Mutating a helical minibinder against a Cellulomonas oxidoreductase

The surface covered by this binder spans helices, strands and loops, and mixes aromatic and aliphatic side chains with polar groups and several arginines. It belongs to a deazaflavin-dependent oxidoreductase of the nitroreductase family, from Cellulomonas.

Target sequence: MSPSPSSPPTGWRRWFYRAPLGLYRRGLGGMLGSGFVLLTHRGRVTGEPRQAVLEIVEREPTGALTVVAGFGPRTNWYLNVQAHPEVTTQVGKDERPARATVLGPDDAAERMVALAASRPRTARRIARSVGVPVPTGDGPMGSDQGWRAVGEQTLFVRFDPR

Starting minibinder, 79 residues: MTKEEIIEQLEQLKEHMEAIEAEFNKKIDAIFDALEESGKLTEETNDFLDNMRVFFLIMVIDKFMDKVDEIIKEIKKQQ

Predicted structure:
């Protein structure tokens, strides 16, 4: 009897220990630093709470957090926050209710330009993942337009604390 | 091996790791496609594949690349 991917022998809680989430559950979330958020989102099909560890690409003075669905629009947390935008975020020990908003393409384009300046390797990874050539223009205007094009194809999500 | 040759080997190592990253993503995308087309892409399977990508690409590959960059900077400072 081979279990399906959905029914491991030790129950659903062990799924969270096979990945970055396991670090948070063992009290080691501080080792990931303040650059990651633990998102608690609700399954759009099952209704069950689920957790994902996401990289924070921008933090605003208001406490808002911005992340990227860099692995595409089919990822479960991305689909779930669109169906159920009321979520819980945790950075370190700071847990807050929040509301998820998918950013529009103009806002995403501007944020990608800023991201390329501050975290160039992360920006290059995103460009590859969305299938847009990594911008290589030398002038500020050439490079910026390339990064705007990447941003228009990039799924930014902002979590506003409540 | 000269300092320049060492740096070149480290840059080549980074290129190899980027190729591994690309192949990993290509495989995961193909698995997503196959599961979706067969109607077997459940929330649980989707989460599993996404968690594998976060773990491997962000927590392993990016950290390794950061360390390689640190080593290159150290070697360049030895002039």
């Amino acid at each position: 009897m081979s279990p399906s991917p959905s029914s491991p022998p030790t129950g659903w809680r062990r799924w969270f220990y096979r990945a970055p989430l396991g670090l948070y559950r063992r009290g080691l979330g501080g080792m990931l630093g303040s650059g990651f958020v633990l998102l608690t989102h609700r399954g759009r099909v099952t209704g069950e709470p689920r957790q994902a560890v996401l990289e924070i690409v921008e933090r605003e003075p208001t406490g808002a957090l911005t992340v990227v669905a860099g692995f595409g629009p089919r990822t479960n947390w991305y689909l779930n926050v669109q169906a159920h935008p009321e979520v819980t975020t945790q950075v370190g020990k700071d847990e807050r209710p929040a509301r998820a908003t998918v950013l529009g393409p103009d806002d995403a384009a501007e944020r990608m330009v800023a991201l390329a300046a501050s975290r160039p390797r992360t920006a290059r990874r995103i460009a590859r993942s969305v299938g847009v050539p990594v911008p290589t223009g030398d002038g500020p205007m050439g490079s910026d337009q390339g990064w705007r094009a990447v941003g228009e194809q990039t799924l930014f999500v902002r979590f506003d604390p409540r | 091996m000269t300092k320049e040759e060492i740096i070149e080997q480290l840059e080549q190592l980074k290129e190899h790791m980027e190729a591994i990253e690309a192949e990993f993503n290509k495989k995961i995308d193909a698995i997503f496609d196959a599961l979706e087309e067969s109607g077997k892409l459940t929330e649980e399977t989707n989460d599993f594949l996404d968690n594998m990508r976060v773990f491997f690409l962000i927590m392993v590959i990016d950290k390794f690349m950061d360390k390689v960059d640190e080593i290159i900077k150290e070697i360049k400072k030895q002039q």

All structures and binding effects described here are computed, and none is measured in a laboratory. Each mutant is made from the working design, the best binder so far, and is compared with it.

1. The first mutant changes R to M at position 53, in binder helix 2. The starting design has no reliable placement on the target, so the arginine's partners are unknown. The mutant ranks lower. It cannot be placed either, leaving no contacts to explain the result.

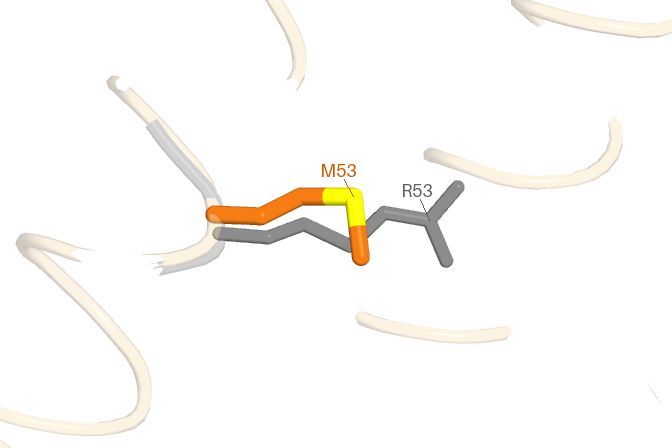
R to M at position 53, with the old binder laid onto the new pose, the old side chain gray and the new orange; target residues, blue in close-ups, are too distant to appear. These views use one predicted model apiece and draw its polar contacts as dashes; the discussion ignores those that don't recur across predictions.

2. Also in helix 2, D to S at position 47 removes a negative charge with no assignable partner. This is predicted to be deleterious. The binding geometry stays uncertain, and the aspartate is retained.

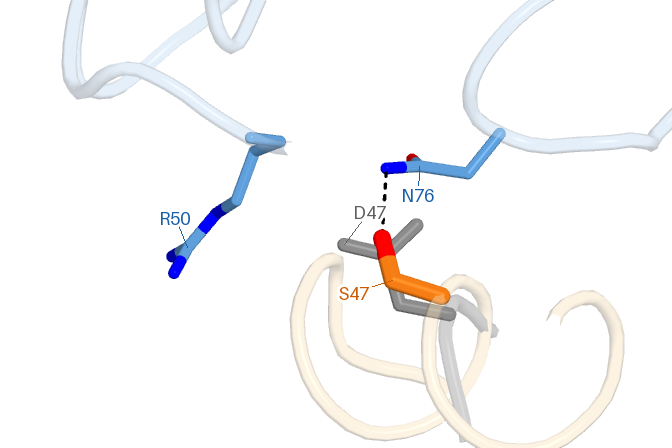
D to S at position 47, with target R50 and N76.

3. F to G at position 32, in helix 1, comes with E to F at position 44, in helix 2. Neither original residue has known contacts. The calculation disfavors the pair, and no dependable pose emerges. Glycine may destabilize the helix, but the two effects cannot be separated.

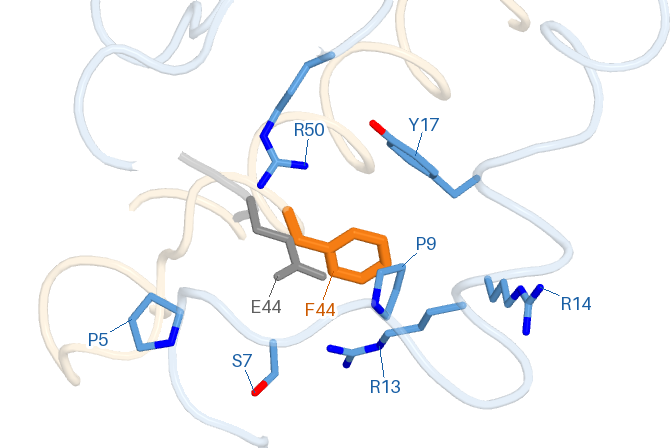
E to F at position 44, with target residues including R13, R14, Y17 and R50.

4. E to A at position 18 and D to Q at position 33 neutralize two helix 1 acids whose partners are undetermined. The result is a poorer predicted binder. Its placement is unresolved, so the cause is unclear, and the starting sequence remains the working design.

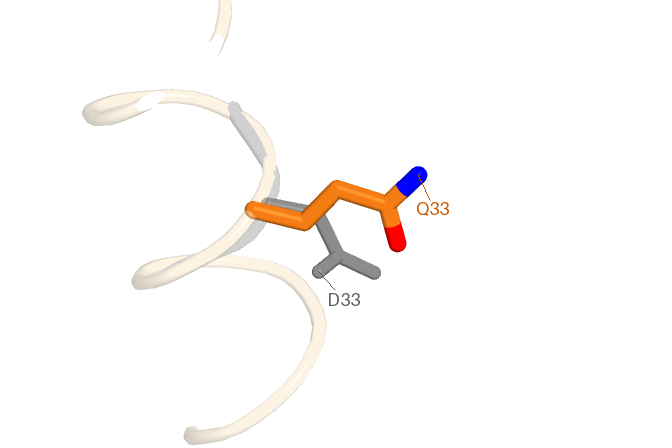
D to Q at position 33, with the old binder laid onto the new pose and no target residue near enough to draw.

5. A to D at position 22, in helix 1, accompanies E to D at position 43, in helix 2, again with no known prior contacts. This mutant ranks higher and becomes the working design. It adopts a defined pose, in which binder D22 forms a salt bridge with target R128 and binder D43 hydrogen-bonds to target N76. These contacts plausibly anchor separate parts of the binder, though neither mutation can be credited alone.

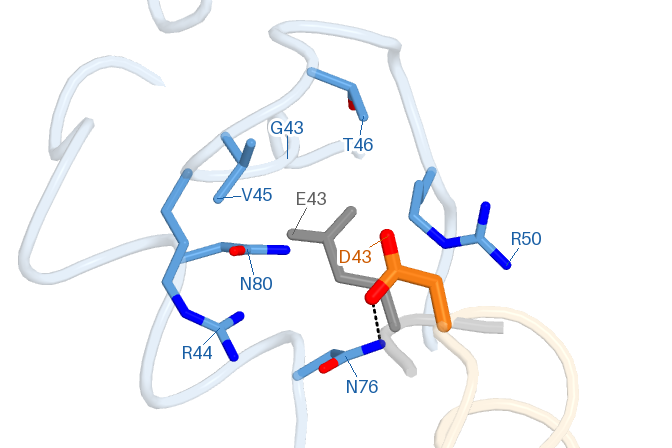
E to D at position 43, with target residues including T46, R50 and N76.

6. R to Q at position 53 shortens a side chain that lies against F71, in a target loop. The mutation is expected to reduce affinity greatly, and the defined pose is lost. Since methionine also ranked lower here, arginine's flat, charged end may be what suits the aromatic ring.

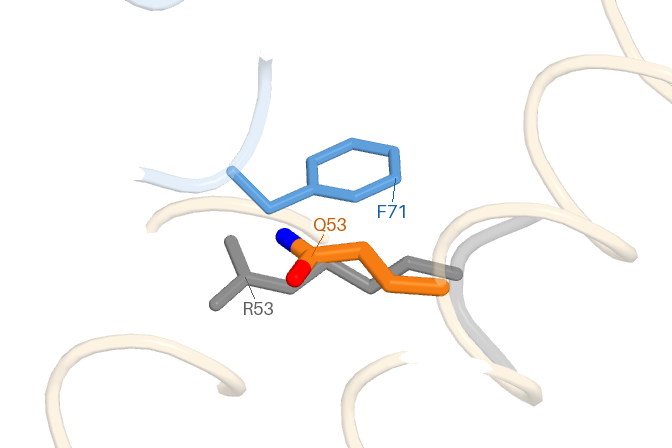
R to Q at position 53, overlaid on the earlier pose beside target F71.

7. This mutant combines E to Y at position 18 with D to E at position 33. Binder E18 only grazes target R124 and R128, while binder D33 makes a salt bridge with target R74. The pair ranks far lower and has no reliable pose. Losing an acid near arginines could be responsible, as could lengthening one that was already well positioned.

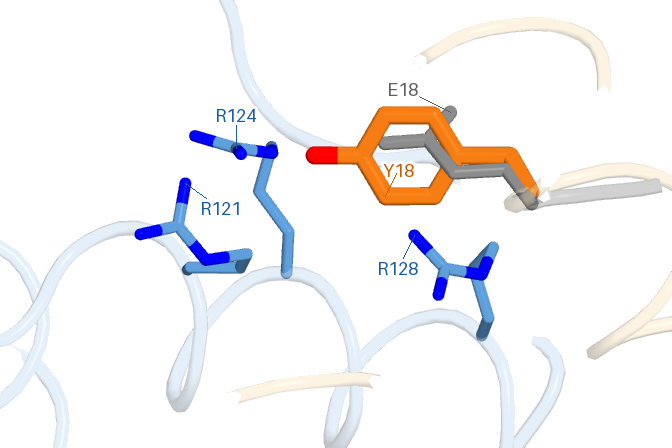
E to Y at position 18, overlaid on the earlier pose with target R121, R124 and R128.

8. In helix 2, D to G at position 62 joins M to R at position 65. The aspartate pairs with target R121 and R125, although it also lies near the like-charged target E55, and the methionine rests on R121. The calculation strongly disfavors this mutant, which cannot be placed with confidence. Removing an acid and adding a base beside arginines probably creates repulsion, and glycine may loosen the helix.

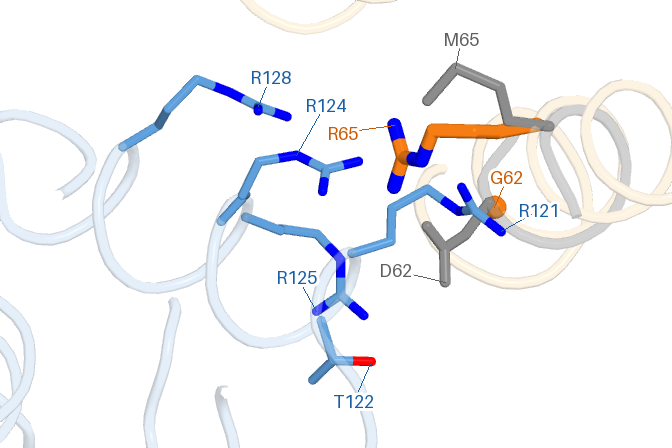
D to G at position 62 and M to R at position 65, overlaid on the earlier pose near target R121, R124, R125 and R128.

9. D to R at position 47 reverses the charge of a residue that forms a salt bridge with target R50 and both touches and hydrogen-bonds to target N76. The change is predicted to be deleterious, and the pose becomes uncertain. Repulsion from R50 is likely, and the earlier serine result suggests that the acid itself is useful.

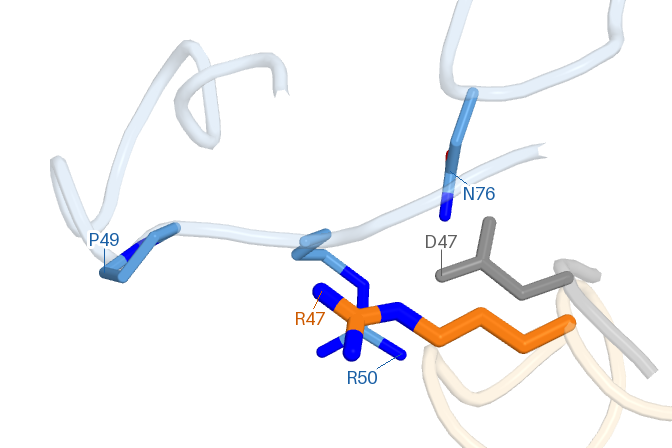
D to R at position 47, overlaid on the earlier pose with target P49, R50 and N76.

10. K to I at position 14, in helix 1, removes a positive charge close to target R121. This is expected to enhance affinity and is carried forward. The isoleucine hardly reaches R121, so relief of repulsion is a likelier cause than new packing. Elsewhere, binder N51 and R53 gain hydrogen bonds to the backbone of target V53 and F71, respectively. Binder D62 loses its salt bridge with R121 but escapes the nearby negative charge of target E55.

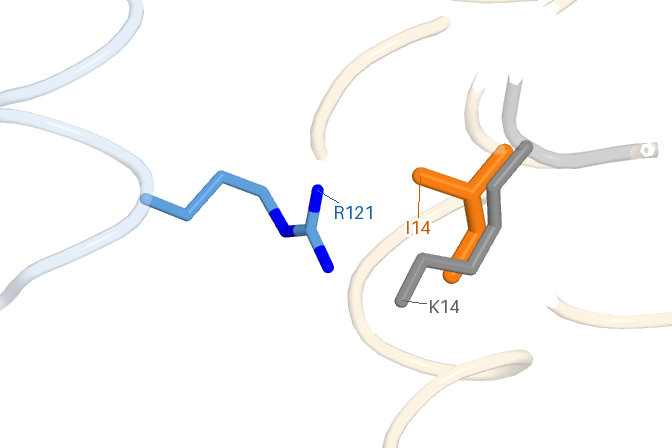
K to I at position 14, with target R121.

11. I to Y at position 14 is paired with F to Q at position 32. The isoleucine brushes target R121, and the phenylalanine leans on target R74. The mutant ranks lower and is set aside. The tyrosine does pack against R121 and the glutamine hydrogen-bonds to R74, but binder N46 loses its hold on target N76. That loss may outweigh the gains.

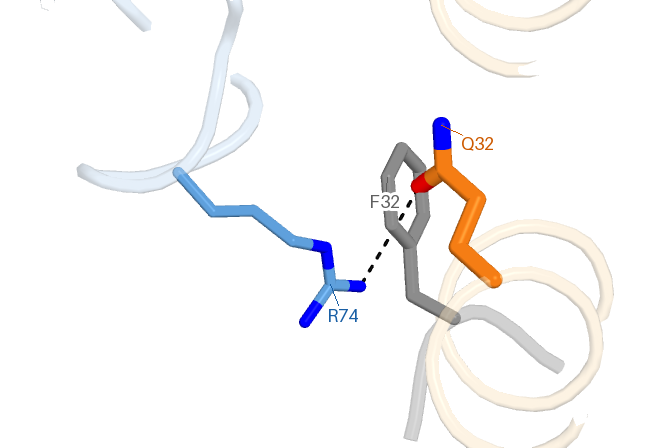
F to Q at position 32, with target R74.

12. Next come N to Q at position 46 and D to V at position 62, both in helix 2. The asparagine hydrogen-bonds to the backbone of target R74 and N76 and to the N76 side chain, while the aspartate pairs with target R125. This is a poorer predicted binder. Of those contacts, the glutamine keeps only the bond to R74, and the valine touches R125 without a salt bridge. Either loss could account for the result.

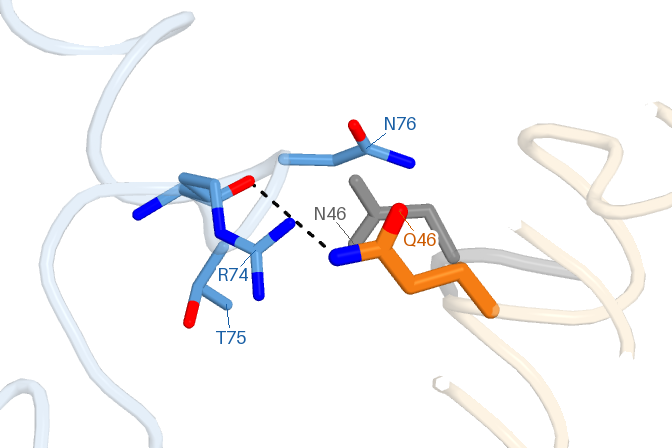
N to Q at position 46, with target R74, T75 and N76.

13. V to T at position 54, in helix 2, alters a residue nestled against target V53 and F71. The calculation favors the mutation, which joins the working design. Threonine still touches V53, though no longer F71, and adds a hydrogen bond to the V53 backbone. Its hydroxyl probably satisfies a polar group on this target strand while preserving valine's shape. Binder E44 also gains a salt bridge with target R50.

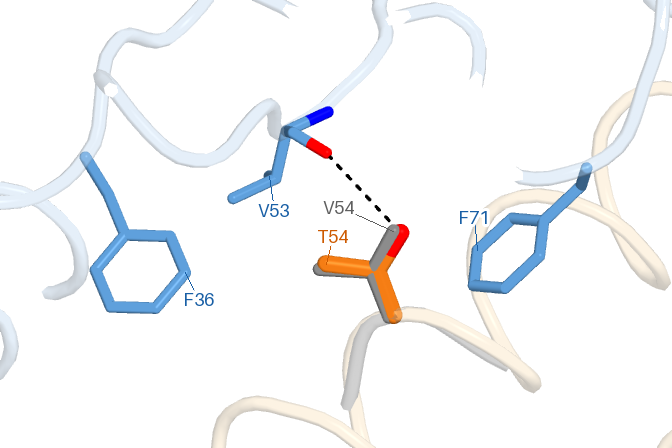
V to T at position 54, with target F36, V53 and F71.

14. K to N at position 3, in helix 1, comes with N to Y at position 46. The lysine has no persistent target contact, whereas the asparagine touches target T75 and N76 and hydrogen-bonds to target R74 and N76. The pair is predicted to be beneficial, and both mutations are kept. Binder Y46 lies against N76 and bonds to its backbone, while binder N3 has no steady partner. Binder N25 and D62 gain packing on target F71 and R121, respectively, although some polar contacts to R74 and N76 disappear. Its location makes the tyrosine the likelier contributor, but no mutant isolates it.

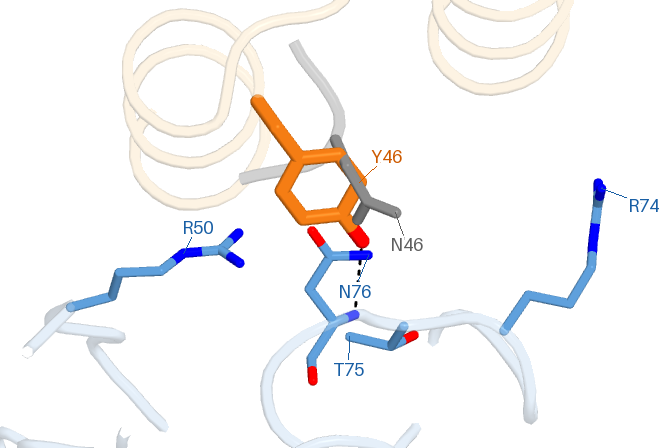
N to Y at position 46, with target R50, R74, T75 and N76.

15. L to G at position 57 and V to I at position 68 both fall in helix 2. The leucine sits against target F71, and the valine makes no lasting target contact. This mutant ranks far lower. Neither new residue engages the target, and binder D62 and D66 lose their contacts with target R121. Lost packing on F71 and a more flexible helix are plausible causes, though position 68 may also contribute.

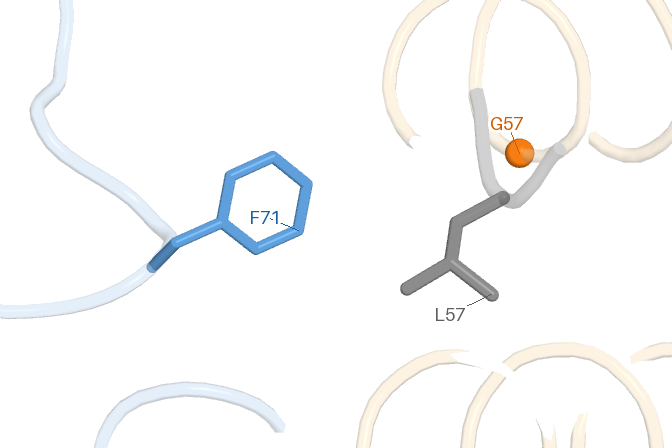
L to G at position 57, with target F71.

The best design overall is mutant 14, which carries N3, I14, D22, D43, Y46 and T54. It ranks far higher than the start, and its interface is predicted with confidence.

Final sequence: MTNEEIIEQLEQLIEHMEAIEDEFNKKIDAIFDALEESGKLTDETYDFLDNMRTFFLIMVIDKFMDKVDEIIKEIKKQQ

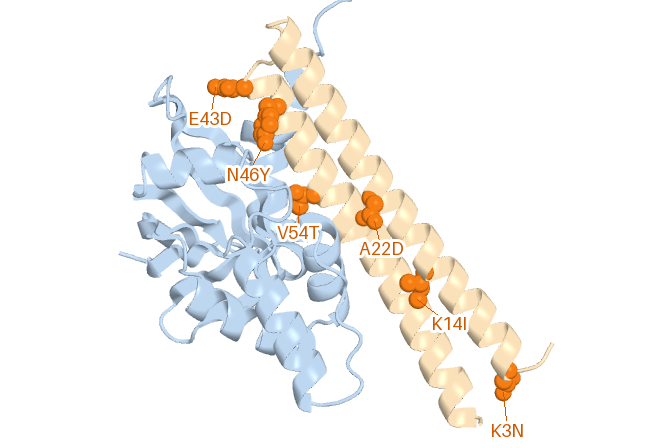
The final complex, with the target pale blue, the binder pale orange and side chains that differ from the start as orange spheres.

The predictions favor a binder that meets this target's arginines with acids. Binder E18, E21, D22, D62, D66 and D69 face the target helix bearing R121, R124, R125 and R128, and uncharged isoleucine is preferred to lysine at nearby position 14. Binder D33 pairs with target R74, and binder D43 and D47 with target R50.

Helix 2 supplies most of the modelled packing. Binder R53 and L57 cover target F71, binder F48 meets target W12 and F16, and binder I58 and M59 contact target F36, although positions 48, 58 and 59 are untested. Side chains that can hydrogen-bond to the target backbone appear to suit positions 46, 51 and 54, here tyrosine, asparagine and threonine, though the threonine's bond is not seen in the final model.

The calculations argue against adding positive charge beside the target's arginines, removing the acids that pair with them, or replacing binder R53. Glycine within the helices also looks unfavorable, although it is only ever tested alongside another mutation.